Designing a minibinder against a carboxymuconolactone decarboxylase-like protein

The target is a bacterial protein containing a carboxymuconolactone decarboxylase-like domain. Its site is a mostly helical surface where aromatic and leucine side chains lie among lysines and arginines.

Target sequence: MSRISPKPLKEYPWYLRLLFRYQEKKYGKALEPTLLWGRCPKLLKLFFSFSRFFQRKKSLLDPVLKARIMLRASEIDQCSFCIDMNAFALQQKTKIDASEKEKCALEYAEAMTDTTKQVSDELFARLKEHFSEDEIVELTALIAFQNMSSKFNSALGIEAYGFCKKINT

Starting design, a helical minibinder of 84 residues: DDDDDDEDILLLYIMQAMFELSEIAEEKGDYEVPELFEEAFIAFIEKKKDREEVIEAFKKMAEHLPEDLREILEEIIEEFVEDD

Here is the predicted structure of the unmutated complex.
């Protein structure tokens, strides 16, 4: 149960109502984060612009790495919606354990996300052994973006949709 | 599942077009977003057409838009195609 209700559907712009119709067909209902971000369409536009940037195929970051990072950040942030969605996305991409390069990036994500930790000089030096500076900029931005999404959903009490339940074992 | 990833990315480009065109239509006062978007969007959400057919539907829609809106939609389509 989210702490804030969506607007009545008629109060959303027509193009957002089409998006909600798409989500209803794909997921069985409009997704709560979309409904709540969409209470301010300009905010939803900005959120989608970041999503588009990070999902582009020309991204400097490996898709599996991005999925691992987003999942780990969402776990620390305790965003059940994000955990469900990101775990589903990761499972679609791989069942292989994280490499050393990926483990370093995960430590970086943990240090950025966990309020009891900091990014130490030693950790950052290890990060530079695995990633170029341009890759680190994109990685850092991705982690921050997932934190923004996770904190929005968690603070507003948005619950898991059930993406993983649609995966048959 | 590459199909779901391609669909999600295409959706983001469609929504970018909807946001941009709606902002311009509101700024000019009398634009209504054409029902042509509805046909292309429904084809996407009902999976009646493959990726290329959906792109072609949006290109045809662009031909019916005023020049400034058409240029915006064509640029968004080009960005999506180039990303591929």
């Amino acid at each position: 149960m989210s702490r804030i209700s969506p607007k009545p559907l008629k109060e959303y712009p027509w193009y957002l109502r089409l998006l909600f119709r798409y989500q209803e067909k794909k997921y069985g209902k409009a997704l709560e984060p979309t409904l709540l971000w969409g209470r301010c369409p300009k905010l939803l536009k900005l959120f989608f612009s970041f999503s588009r940037f990070f999902q582009r195929k020309k991204s400097l970051l490996d898709p599996v790495l991005k999925a691992r990072i987003m999942l780990r950040a969402s776990e620390i942030d305790q965003c059940s919606f994000c955990i469900d969605m990101n775990a589903f996305a990761l499972q679609q991409k791989t069942k292989i354990d994280a490499s050393e390069k990926e483990k370093c990036a995960l430590e970086y994500a943990e240090a950025m996300t966990d309020t009891t930790k900091q990014v130490s000089d030693e950790l950052f030096a290890r990060l530079k052994e695995h990633f170029s500076e341009d890759e680190i900029v994109e990685l850092t931005a991705l982690i921050a973006f997932q934190n923004m999404s996770s904190k929005f959903n968690s603070a507003l009490g948005i619950e898991a949709y059930g993406f993983c339940k649609k995966i048959n074992t | 599942d590459d199909d779901d990833d391609d669909e999600d990315i295409l959706l983001l480009y469609i929504m970018q077009a909807m946001f941009e065109l709606s902002e311009i239509a509101e700024e000019k006062g009398d634009y209504e977003v054409p029902e042509l978007f509805e046909e292309a969007f429904i084809a996407f959400i009902e999976k009646k057409k493959d990726r290329e057919e959906v792109i072609e539907a949006f290109k045809k829609m662009a031909e019916h838009l005023p020049e400034d809106l058409r240029e915006i939609l064509e640029e968004i389509i080009e960005e999506f195609v180039e990303d591929d």

All structures and binding outcomes here are a model's predictions, and none is measured in an experiment.

At the start, the binder's first helix lies across target Y15, L19, F48 and R52, its second meets target W14, L18 and Y22, and its C-terminal end reaches the target loop from R56 to K58. Each trial alters the current lead, the best design so far, and is compared with it. Residues belong to the binder unless marked as the target's.

Problem 1. What does F41H, in the second helix, do to the starting design?

Solution. Computed binding goes down sharply. F41 rests against target L18 and L19, while the histidine variant cannot be placed reliably. A smaller, more polar ring is probably a poor partner for those leucines.

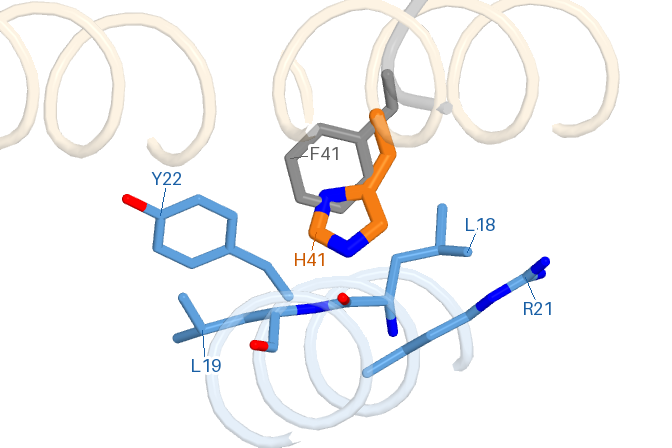
F41H, overlaid on the earlier pose near target L18, L19, R21 and Y22, with the old side chain gray, the new one orange and target residues blue. In every panel, a dashed line is a polar contact in that particular model; the text goes by what most predictions agree on, which may be fewer bonds.

Problem 2. How does F19Q, in the first helix, fare?

Solution. It brings a large predicted loss. F19 nestles among target Y15, L16, L44, K45 and F48, and with glutamine the binding arrangement becomes uncertain. A flexible amide presumably cannot replace a ring in this largely nonpolar pocket.

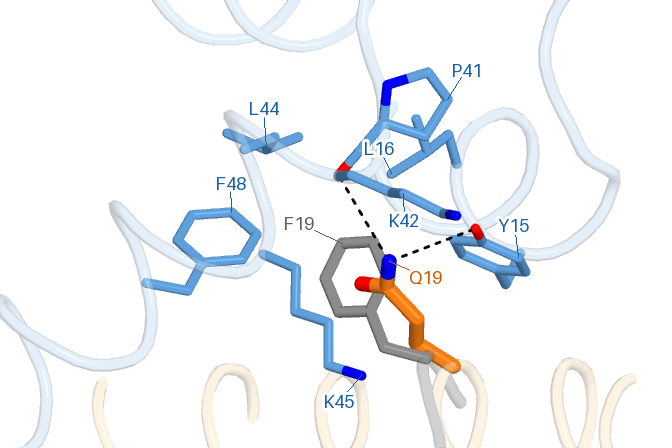
F19Q among target Y15, L16, L44, K45 and F48.

Problem 3. What about Q16K+F19Y, both in the first helix?

Solution. Predicted binding is much weaker, with no dependable pose. Q16 hydrogen-bonds to target R52, which lysine might repel, while tyrosine brings a hydroxyl into the pocket that holds F19. Either could be responsible.

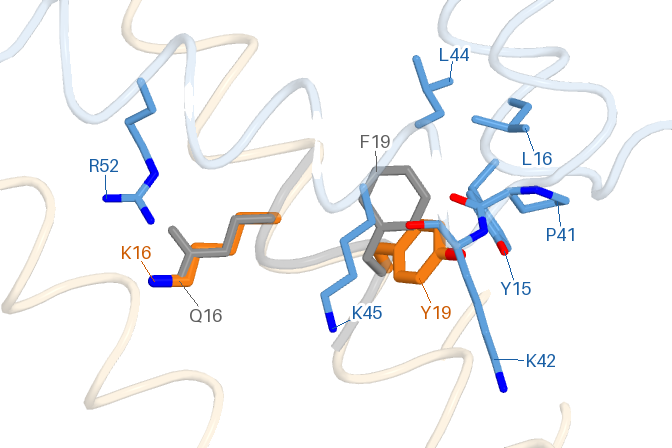
Q16K+F19Y near target Y15, L16, L44, K45 and R52.

Problem 4. What follows from F44N, in the second helix?

Solution. The variant is less likely to bind, by the model. F44 leans on target Y22, a ring contact that asparagine probably cannot reproduce, though the new complex is too uncertain to inspect.

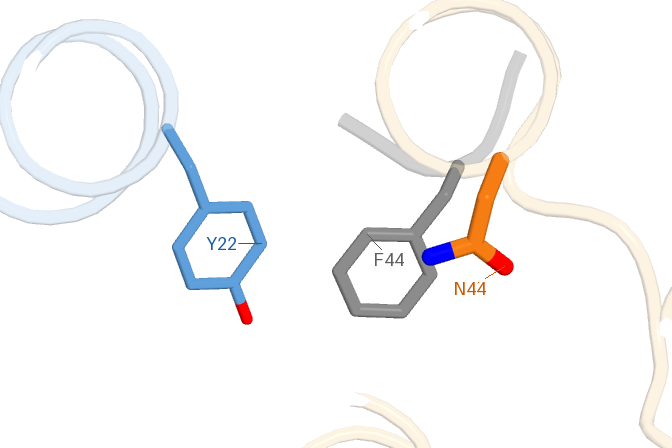
F44N beside target Y22.

Problem 5. How does the complex respond to E7K+E20L, in the first helix?

Solution. The pair is predicted to destabilize it greatly. E7 and E20 form salt bridges with target K26 and K45, respectively, and the variant has no convincing placement. Removing both acids and adding a lysine plausibly suits this basic surface badly, but each substitution's share is unknown.

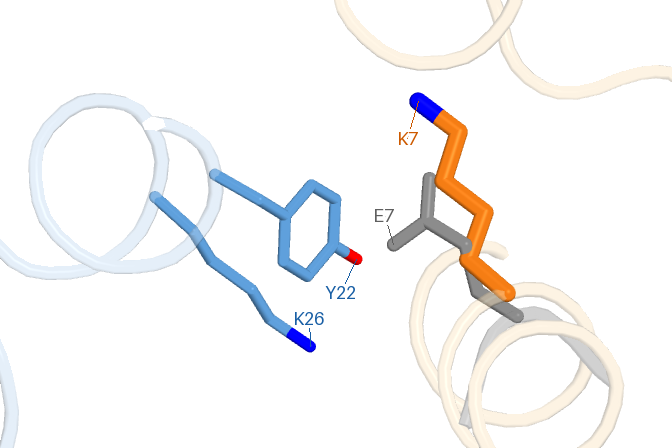
E7K near target Y22 and K26.

Problem 6. What does D83W do at the end of the fourth helix?

Solution. Computed binding goes down. D83 hydrogen-bonds to the backbone of target K57 and K58. Tryptophan still lies against target R56 and K57, but its hydrogen bonding is limited to a backbone link with target K57. Aspartate seems better suited to gripping this loop.

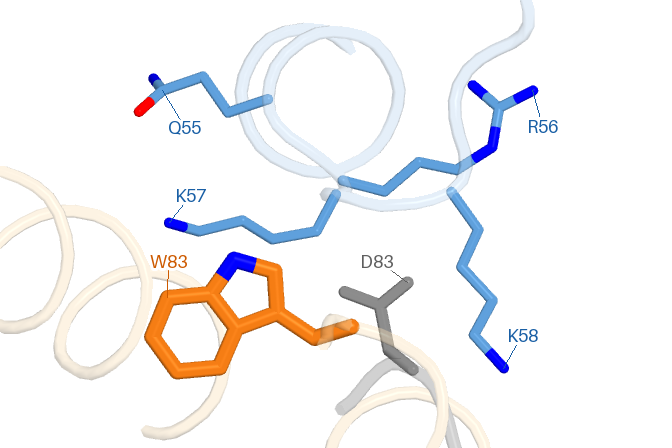
D83W beside target Q55, R56, K57 and K58.

Problem 7. Where does M15I+F19A, in the first helix, leave the design?

Solution. It is far less likely to bind, by the model, and its position is unresolved. M15 ordinarily touches target L19 and F48, next to the pocket filled by F19. Alanine probably leaves a cavity and branched isoleucine may fit differently, but the effects are not separated.

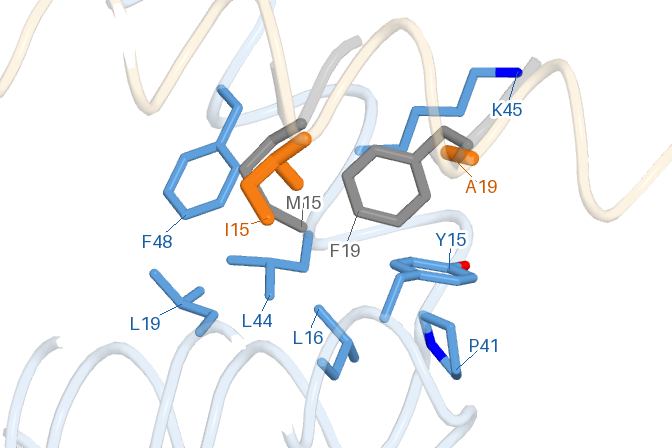
M15I+F19A among target Y15, L16, L19, L44 and F48.

Problem 8. What happens with Y13A, also in the first helix?

Solution. The predicted loss is large. Y13 lies against target R52, whereas the alanine variant finds no reliable pose. A methyl group is probably too small to support the arginine.

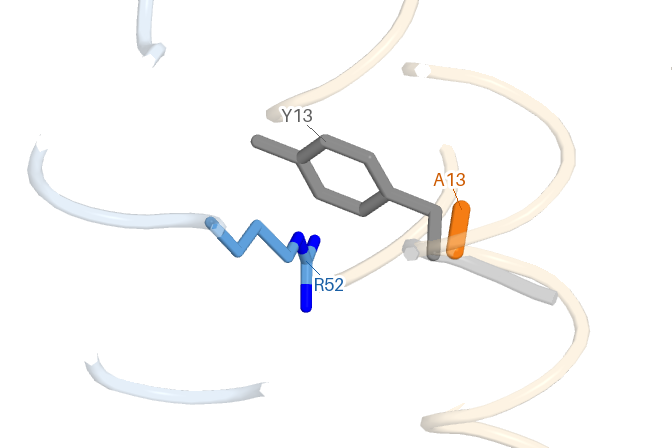
Y13A beside target R52.

Problem 9. The starting design is still the current lead. What does D2N do in its N-terminal loop?

Solution. Computed binding goes up, and this variant becomes the current lead. Neither residue keeps a steady hold on the target, so the contacts do not explain the result.

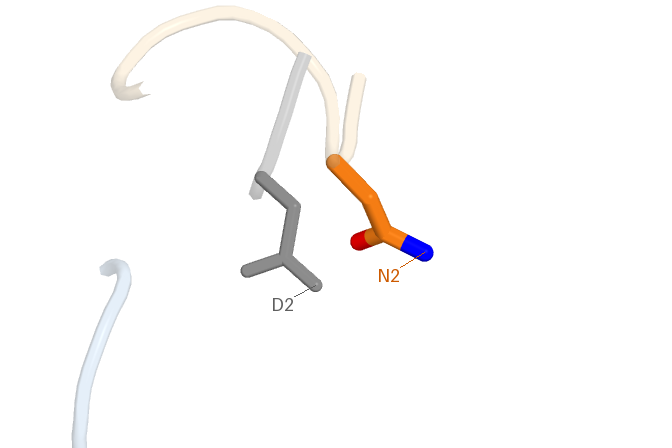
D2N, with no target residue close enough to draw.

Problem 10. What comes of I42E+E82D, in the second and fourth helices?

Solution. The predicted gain is large, and both join D2N in the current lead. I42 only grazes target L18 and R21, whereas E42 forms a salt bridge with that arginine. Position 82 keeps its backbone hydrogen bond to target K58.

Elsewhere, S22 and V33 now meet target W14 and F41 reaches target Y22, while E38 leaves target W14 and the bridges from E20 and E79 to target K45 and R52 disappear. The new charge pair is a plausible cause, although the substitutions arrive together.

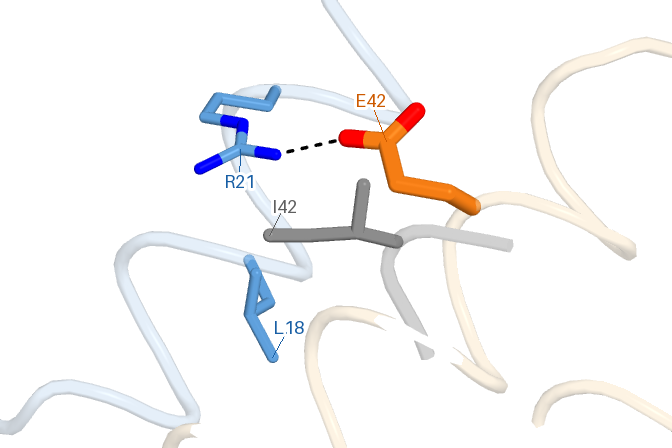
I42E near target L18 and R21.

Problem 11. How does this new current lead respond to F44Y?

Solution. Predicted binding is much weaker. Tyrosine loses the steady contact that F44 makes with target Y22, and neighboring I45 lets go of target K25. Together with F44N, this suggests that the position favors a fully nonpolar ring.

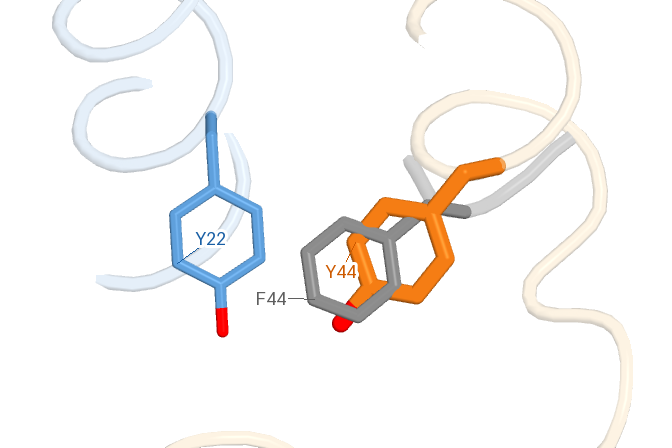
F44Y beside target Y22.

Problem 12. What does D4F do at the start of the first helix?

Solution. It is predicted to destabilize the complex. D4 has no lasting partner, while phenylalanine reaches target K26 and F88, so added contact is no guarantee of improvement. Losing negative charge near a basic surface may be the cost, but the contacts do not show it.

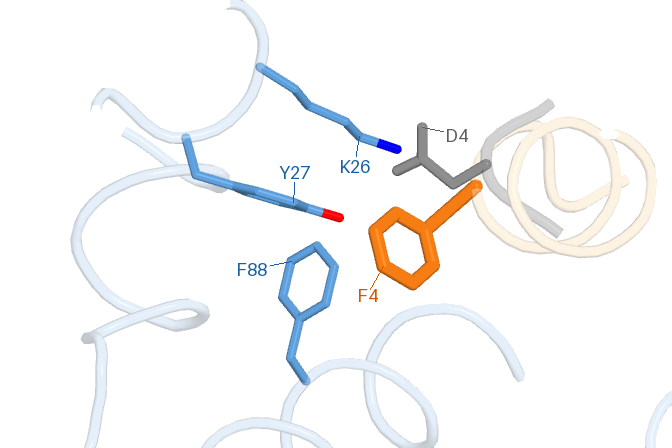
D4F near target K26, Y27 and F88.

Problem 13. What is the effect of F41Y, in the second helix?

Solution. Computed binding drops steeply. In the current lead, F41 touches target L18 and Y22. Tyrosine keeps only the leucine, and among other shifts E7 loses its bridge to target K26. As with histidine, a polar group on the ring appears unwelcome.

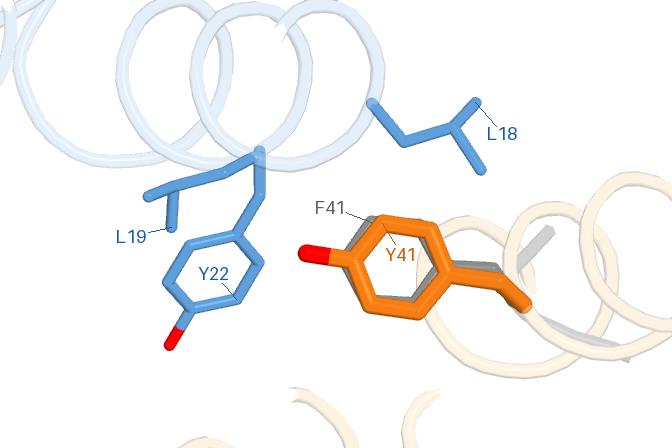
F41Y near target L18, L19 and Y22.

Problem 14. What happens when N2D+E42I restores two starting residues?

Solution. A large predicted loss follows. The bridge to target R21 gives way to a glancing isoleucine contact, S22 leaves target W14, and F41 shifts from target Y22 back to target L19. Position 2 still has no steady partner. E82D alone therefore falls well short of the current lead, which supports a role for E42 without separating it from N2.

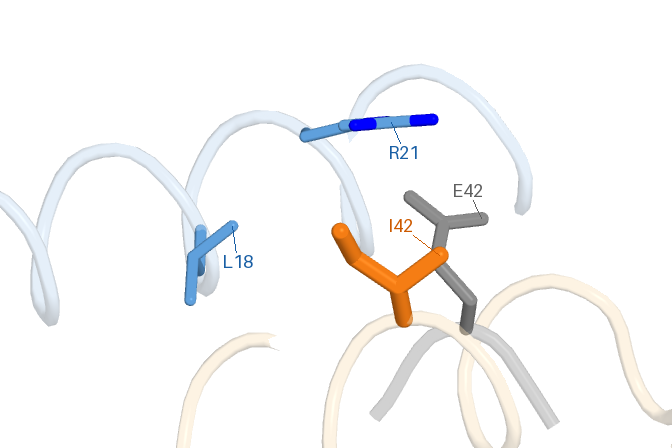
E42I near target L18 and R21.

Problem 15. How does M15L+P34V, spanning the first two helices, turn out?

Solution. Predicted binding is weaker. Position 15 still meets target L19 and F48, and position 34 still meets target W14. However, M18, S22 and V33 all withdraw from that tryptophan as E38 moves in. Poorer packing around it may be the reason, and either substitution could cause that.

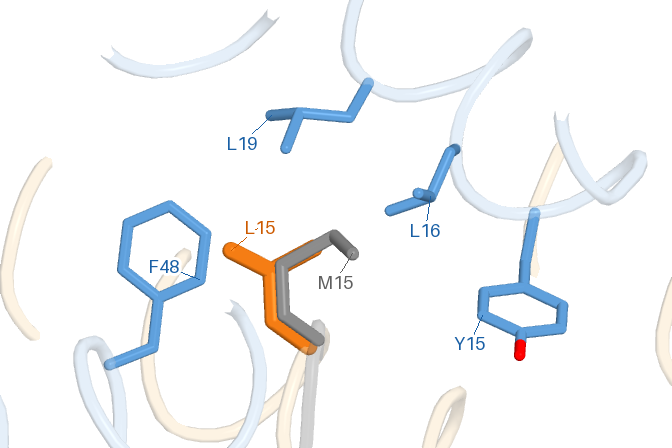
M15L among target Y15, L16, L19 and F48.

Problem 16. What does Y13F do in the first helix?

Solution. The design is less likely to bind, by the model. Phenylalanine merely brushes target R52, and D83 and D84 lose their polar links to target K57. Considered alongside Y13A, this suggests that both ring and hydroxyl help seat the arginine.

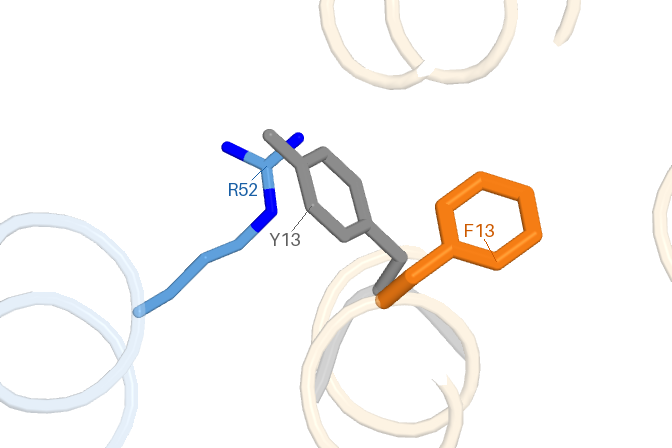
Y13F beside target R52.

Problem 17. What results from E23D, which shortens an acid in the first helix?

Solution. It is predicted to destabilize the complex severely. E23 hardly touches target K45, and aspartate actually forms a salt bridge with it. Meanwhile, E7 loses its bridge to target K26 and V33 leaves target W14. The shorter acid may gain its partner at the expense of the wider fit, and aspartate is also less favorable in helices.

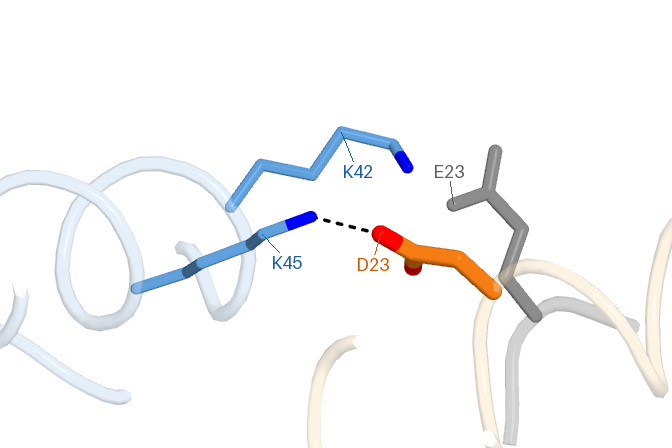
E23D near target K42 and K45.

The best design overall comes from trial 10 and carries D2N+I42E+E82D, with predicted binding much stronger than at the start.

Final sequence: DNDDDDEDILLLYIMQAMFELSEIAEEKGDYEVPELFEEAFEAFIEKKKDREEVIEAFKKMAEHLPEDLREILEEIIEEFVDDD

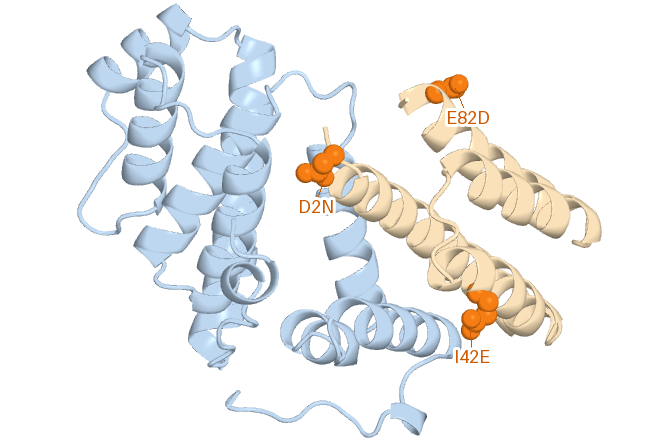
The final complex, with the target pale blue, the binder pale orange and side chains that differ from the start as orange spheres.

What does this target want from a binder? The predictions favor a nonpolar center, with F19 in the pocket around target Y15 and F48, F41 against target L18 and Y22, and F44 against target Y22. They favor tyrosine at position 13, beside target R52. L11, L12, M15, Q16 and the residues surrounding target W14 extend this surface, though none is tested alone.

Around that center, the predictions favor acids facing the basic rim: D83 at the target K57 loop and, on the evidence of paired substitutions, E42 at target R21 and perhaps E7 at target K26. They disfavor replacing the central phenylalanines with smaller or more polar residues, even tyrosine, trading the aspartates at positions 4 and 83 for aromatic rings, and shortening E23. A new contact is best judged by what happens to the rest of the interface.